Scientist: An aspartate sits beside an arginine on a helix of our target, the twin-arginine translocation pathway signal protein from Bosea.

The target sequence is: MLDRRALIASALAAATIALAGCQTTTPIAAGMPIAAVRVDASRLAELGVGPYAGRIRAIVQAELDRALAPNGQRGGAVVTVALRSLFLSAYVGSAIDDGEGSDHLESLTTVTGADGRVLATYPINSSNGSGDAGAWYAPGLTDKRIDLLAHNHALWIIRAVRG

The starting nanobody is: EVQLVESGGGLVQAGGSLRLSCAASGFTSDFDYMYWYRQAPGKQRVVVASILDGAPIDYSNSVKGRFTISRDNAKNTVYLQMNSLKPEDTAVYYCARRDLDDDTGKLHWGQGTQVTVSS

Structure prediction before any mutation:
């Protein structure tokens, strides 16, 4: 029965796609052309972190442009990153001072084909120690924490998408 | 009325040099990524070099050591100095720009300039 073999193949493909929502590590196909990369920070802006939302969006966009090299050509995939939450620890110290300060950034990356079909999803949660960008007394530390967090978060996205 | 205009393409013998220019006009942002892409016949358009503000940030492996991206902020122009050209460098070269402080984040493209490297 040709339909049963097609259903089995379709079920296996569907099961693989369905498992992508559980933070699968399956990258997109090597050489898949990327037409566009979009980073959406509207959710972060709603959370009252407005100036940081724009800064994070810009850094993640830049890192993904460099690594994914969107080509602007029809027929390529579209990578969309939704930035979902940001947490900056109020505690900025060292490991000596109890070691519990960490910063977190959460996003969901969706890869869609030219027809709008979802090909993959990559939920990313990343964290940095709140002192990784410098000591609590350093000038401009919060901006540096944001920059490091956004940069490292983008590297995780790239690793998930490309391997 | 934003525009990117490439110039400086042409025919050159292998081992020669060309300098491409990309003049930007109508953009209101000073914070941007600019790129050079190329598209060889029958191939996908691929990134060659990129520059953030005034600092070069990446080159493709096939052009490292031969190509140099640079920017003149006063002229709002990005350059691609191409040395030791090879027939494999034959392509249409495109300039692209993304303003990083623009909420839309749209990638703008020029119309391209042909570079042909003869053996």
């Amino acid at each position: 029965m040709l339909d049963r073999r097609a259903l089995i193949a379709s079920a296996l493909a569907a099961a693989t796609i369905a498992l992508a929502g559980c933070q699968t590590t399956t990258p997109i196909a090597a050489g898949m052309p990327i037409a566009a990369v979009r980073v959406d920070a509207s959710r972060l802006a709603e959370l009252g972190v407005g100036p940081y939302a724009g800064r994070i969006r810009a850094i993640v966009q830049a890192e993904l442009d460099r690594a994914l090299a969107p080509n602007g050509q029809r027929g390529g995939a579209v990578v969309t990153v939704a930035l979902r939450s940001l947490f900056l620890s109020a505690y900025v110290g060292s490991a000596i001072d109890d070691g519990e300060g960490s910063d977190h950034l959460e996003s969901l990356t969706t890869v869609t084909g030219a027809d709008g079909r979802v090909l993959a999803t990559y939920p990313i949660n990343s964290s940095n120690g709140s002192g990784d960008a410098g000591a609590w007394y350093a000038p401009g530390l919060t901006d540096k924490r944001i920059d490091l967090l956004a940069h490292n978060h983008a590297l995780w996205i790239i690793r998930a998408v490309r391997g | 009325e934003v525009q990117l205009v490439e110039s400086g393409g042409g025919l050159v013998q292998a081992g020669g040099s060309l300098r491409l220019s990309c003049a930007a006009s109508g953009f209101t942002s000073d914070f941007d990524y600019m790129y050079w892409y190329r598209q060889a016949p029958g191939k996908q358009r691929v990134v060659v070099a990129s520059i953030l503000d005034g600092a070069p940030i990446d080159y493709s492996n096939s052009v490292k050591g031969r190509f140099t991206i640079s920017r003149d902020n006063a002229k709002n122009t990005v350059y691609l100095q191409m040395n030791s050209l090879k027939p494999e460098d034959t392509a249409v070269y495109y300039c692209a720009r993304r303003d990083l402080d623009d909420d839309t984040g749209k990638l703008h493209w020029g119309q391209g300039t042909q570079v042909t490297v003869s053996s």

How are its variants judged?

Colleague: Every structure and outcome here is computed, not measured. Numbering runs sequentially along each chain, without an antibody scheme.

Scientist: What happens with Y33I in CDR1 and D103E in CDR3?

Colleague: The pair gives a better predicted binder and becomes the running best. The start has no reliably modelled position on the target. Now Ile33 rests against target Ala62, and Glu103 grazes target Arg57. A compact hydrophobic side chain plausibly suits the alanine's methyl group, but either change could be responsible.

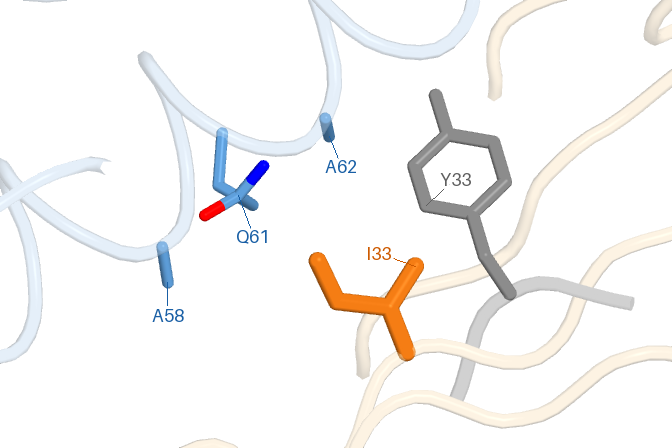
Y33I is shown by target Ala58, Gln61 and Ala62, with the old side chain gray, the new one orange and target residues blue. Dashes in these pictures mark polar contacts in a single prediction; only those that persist from model to model count as bonds in the text.

Scientist: And L52I, in CDR2?

Colleague: It is computed to be strongly unfavorable, so Leu52 stays. The leucine lies against target Ala58, whereas the isoleucine variant cannot be placed with confidence. Both are hydrophobic and equal in size, which suggests that the branching position matters.

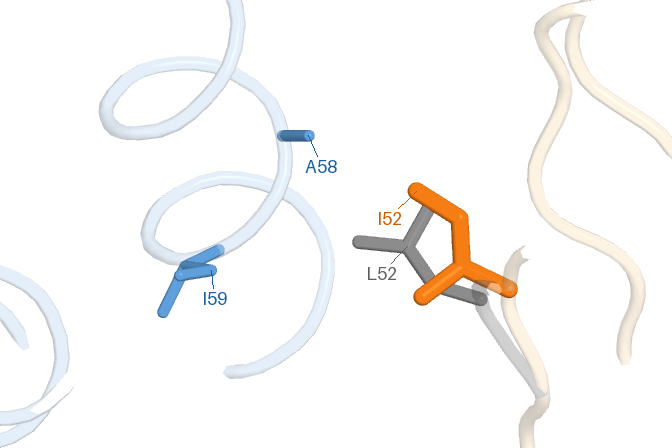
L52I is overlaid on the earlier pose, beside target Ala58 and Ile59.

Scientist: What about R98Y, in CDR3?

Colleague: That is predicted to destabilize the complex greatly, and is dropped. Arg98 lies along target Gln61 and forms a salt bridge with target Asp65. With tyrosine, no dependable arrangement emerges, probably because a neutral ring cannot replace that long, charged side chain.

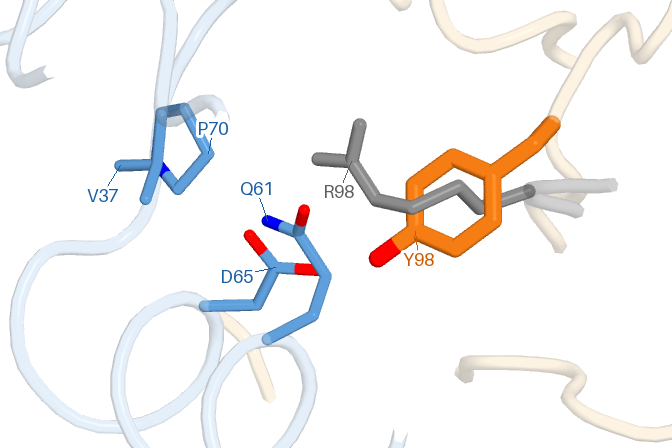
R98Y is laid onto the earlier pose, with target Val37, Gln61, Asp65 and Pro70.

Scientist: How do L52W and R98K fare together?

Colleague: They make a far poorer predicted binder, and neither is kept. Leu52 meets target Ala58 and Arg98 pairs with target Asp65, but the variant's placement is uncertain. Tryptophan may be too bulky, or lysine too short despite its charge; this step cannot distinguish the two.

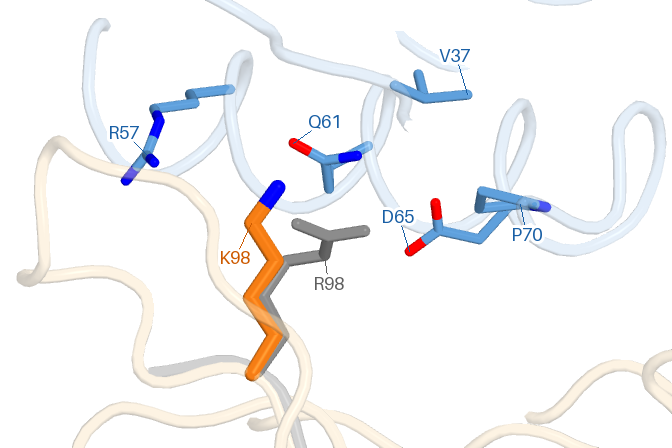
R98K appears on the earlier pose, among target Val37, Arg57, Gln61, Asp65 and Pro70.

Scientist: What do L100M and D102E do in CDR3?

Colleague: They are computed to be strongly favorable, and both join the running best. Like the leucine, Met100 makes a backbone hydrogen bond to target Arg57 and touches target Ala58, but it also packs against the target's Arg57 and Gln61. Position 102 only brushes Arg57 before and after. Elsewhere, binder Ile33 gains contact with target Ala58, binder Ile57 meets target Ala62, and binder Asp58 forms a salt bridge with target Arg66. Flexible methionine may follow the helix surface more closely, though its effect is not isolated.

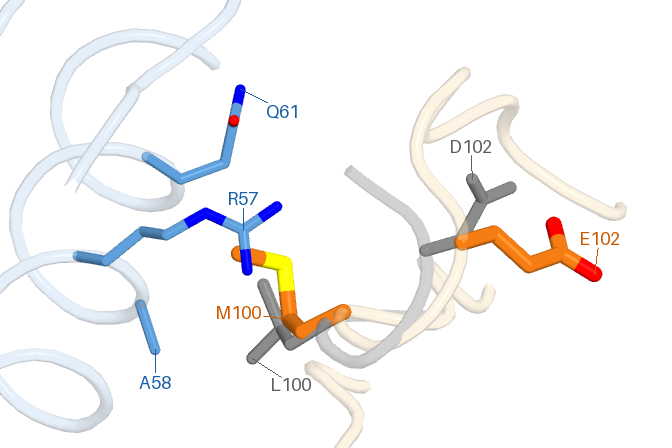
L100M and D102E are shown with target Arg57, Ala58 and Gln61.

Scientist: And D58Y, in CDR2?

Colleague: It is predicted to stabilize the complex and is carried forward. Asp58 pairs with target Arg66 but also sits close to the negative target Glu63. Tyrosine gives up the salt bridge and still packs on Arg66, so relief of charge repulsion may explain the gain. The nanobody also shifts: its Ile57 leaves target Ala62, its framework Tyr37 contacts target Ala69 and hydrogen-bonds to the backbone of target Pro70, and its Gln44 bonds to the backbone of target Gly31.

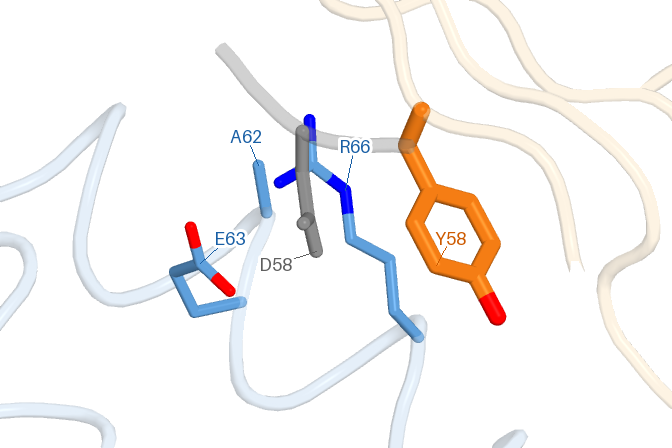
D58Y is drawn beside target Ala62, Glu63 and Arg66.

Scientist: What comes of L52D with Y58R?

Colleague: A much poorer predicted binder, so the running best stands. Leu52 covers target Ala58 and Ile59, and Tyr58 leans on target Arg66; the variant has no trustworthy placement. A carboxylate on a hydrophobic patch and a positive charge near an arginine could each be costly.

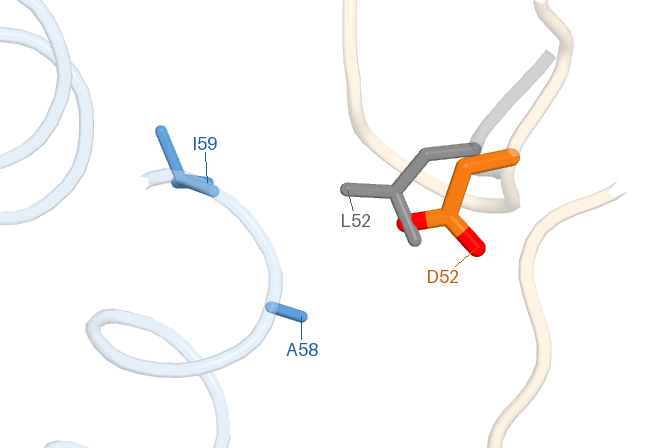
L52D is superimposed on the earlier pose, near target Ala58 and Ile59.

Scientist: How about Y35F in CDR1 with S50D in CDR2?

Colleague: The pair is computed to be highly unfavorable and is set aside. Tyr35 hydrogen-bonds to target Asp65, and Ser50 to target Arg66. After the changes, the binding geometry is unresolved. Phenylalanine lacks the bonding hydroxyl, while aspartate, though opposite in charge to Arg66, may not fit where serine does.

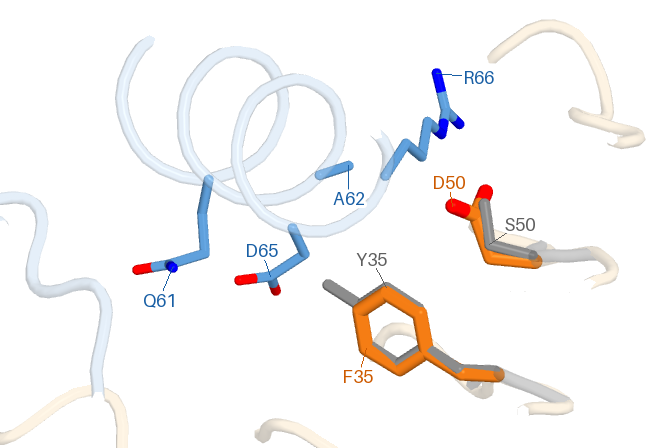
S50D and Y35F are laid onto the earlier pose, with target Gln61, Ala62, Asp65 and Arg66.

Scientist: And Y35H with L107M in CDR3?

Colleague: Predicted binding is about unchanged, and the running best keeps Tyr35 and Leu107. Histidine preserves the hydrogen bond and packing with target Asp65, suggesting that another polar ring can serve. Leu107 skims target Pro70, and Met107 skims both that and Asp65. Binder Arg45 gains a hydrogen bond to the backbone of target Asn71, while Ile33 loses target Ala58 and Ser50 loses its bond to target Arg66. These differences may cancel.

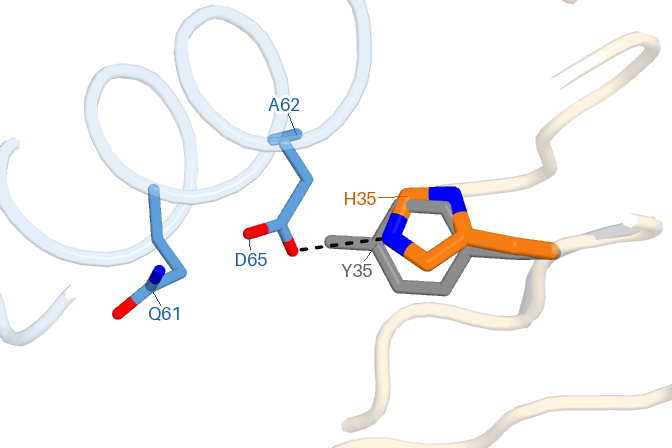
Y35H is shown with target Gln61, Ala62 and Asp65.

Scientist: What is the effect of E103R and G105L in CDR3?

Colleague: They are predicted to destabilize the complex severely and are not retained. Glu103 has a backbone hydrogen bond to target Arg57, which Gly105 lightly touches. The variant finds no convincing pose. A positive charge near Arg57 could be repelled, or replacing glycine could strain the loop.

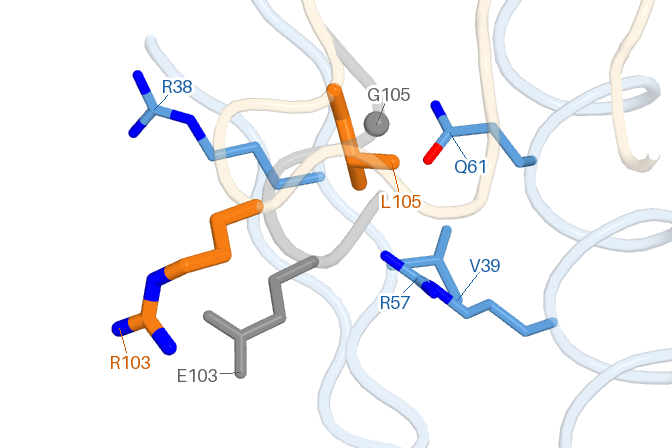
G105L and E103R appear with target Arg38, Val39, Arg57 and Gln61.

Scientist: What about I33R and L107W?

Colleague: This variant is a far poorer predicted binder and is discarded. Ile33 nestles against target Ala58, Gln61 and Ala62, while Leu107 just reaches target Pro70. No reliable contacts can be assigned to their replacements. Arginine seems ill suited to the alanine patch, although tryptophan's bulk may contribute.

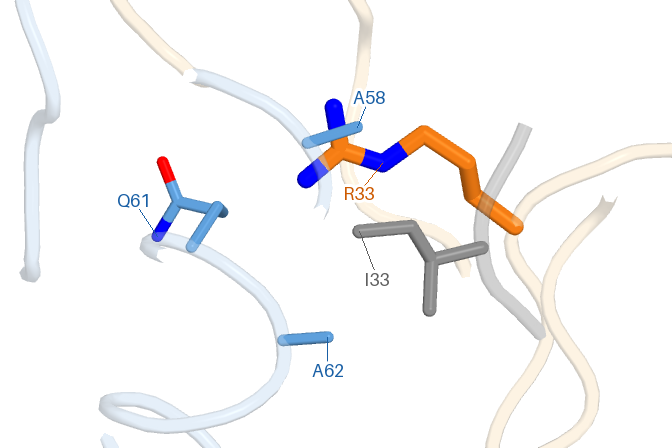
I33R is overlaid on the earlier pose, by target Ala58, Gln61 and Ala62.

Scientist: And R98I alone?

Colleague: The change is computed to be strongly unfavorable, so Arg98 remains. In the running best it hydrogen-bonds to the backbone of target Val37, besides engaging target Gln61 and Asp65. Isoleucine's side chain offers neither charge nor hydrogen bonds, which probably explains why the variant cannot be reliably positioned.

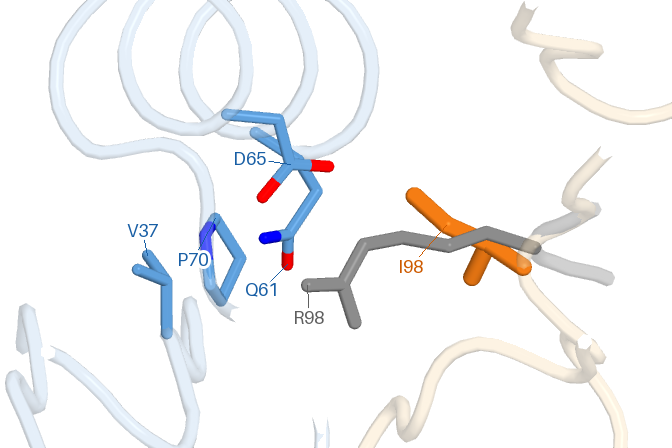
R98I is set on the earlier pose, with target Val37, Gln61, Asp65 and Pro70.

Scientist: How do Y58K and M100L compare with the running best?

Colleague: They give a much poorer predicted binder, and neither carries forward. Lys58 trades tyrosine's packing on target Arg66 for a salt bridge with target Glu63. Leu100 keeps the backbone bond and the contact with target Ala58, but no longer packs against target Arg57 and Gln61. Binder Gln44 and Trp109 also lose target Gly31 and Asn71, respectively. The new salt bridge apparently does not offset these losses.

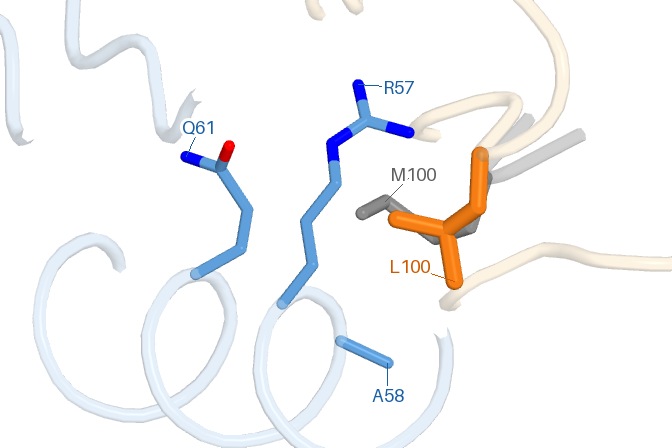
M100L is drawn with target Arg57, Ala58 and Gln61.

Scientist: What happens with E103Y and G105D?

Colleague: Together they are predicted to destabilize the complex greatly, so both are left out. These positions previously meet target Arg57. Now Tyr103 lies against target Arg38 and Asp40, while Asp105 touches target Ala36 and forms a salt bridge with Arg38. Meanwhile, binder Tyr37, Gln44 and Ser50 lose their hydrogen bonds to the target. The new loop contacts may come at the expense of the wider interface.

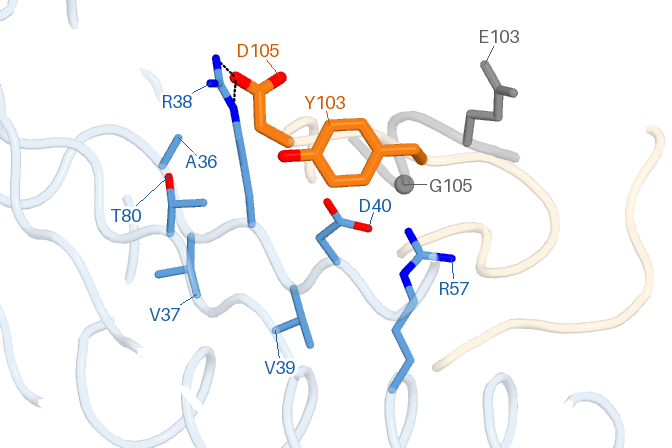
E103Y and G105D are shown among target Ala36, Val37, Arg38, Val39, Asp40, Arg57 and Thr80.

Scientist: And Y58T with E103D?

Colleague: That is a poorer predicted binder, and the running best holds. Thr58 contacts target Ala62 and Glu63 instead of Arg66, and Asp103 loses the backbone bond to target Arg57, merely grazing target Arg38. The nanobody shifts, restoring its Ile57 contact with target Ala62 but losing the framework contacts gained with D58Y. Tyrosine may help hold that orientation, though two changes are involved.

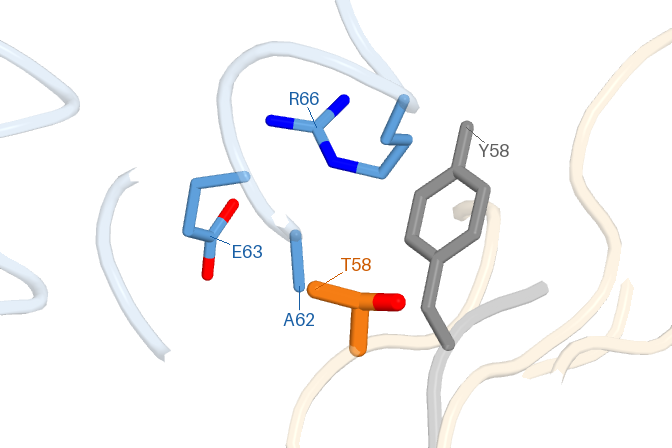
Y58T appears beside target Ala62, Glu63 and Arg66.

Scientist: Which design comes out best overall?

Colleague: The one carrying Y33I, D58Y, L100M, D102E and D103E. It is a far better predicted binder than the start, with a confidently modelled interface.

Its sequence is: EVQLVESGGGLVQAGGSLRLSCAASGFTSDFDIMYWYRQAPGKQRVVVASILDGAPIYYSNSVKGRFTISRDNAKNTVYLQMNSLKPEDTAVYYCARRDMDEETGKLHWGQGTQVTVSS

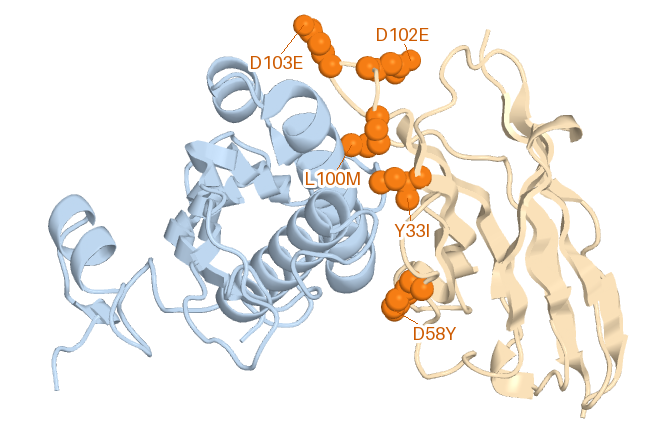
The whole final complex shows the target in pale blue, the binder in pale orange and side chains differing from the start as orange spheres.

Scientist: So what does this target want from a binder?

Colleague: The predictions favor arginine at binder position 98 and a hydrogen-bonding ring, tyrosine or histidine, at 35, both facing target Asp65. Over the helix surface around target Ala58 and Ala62, they favor hydrophobic side chains of particular shape: Ile33, Leu52 and Met100. Neutral Tyr58 and small Ser50 suit target Arg66, binder Glu102 and Glu103 make backbone bonds to target Arg57, and the framework reaches the neighboring target loops. The evidence is clearest at 52, 58 and 98, where changes are isolated.

They disfavor replacing Arg98, reshaping Leu52 or putting an acid beside target Glu63. Paired changes also caution against charges on the hydrophobic patch, larger residues at 105, and new salt bridges that cost existing packing and hydrogen bonds.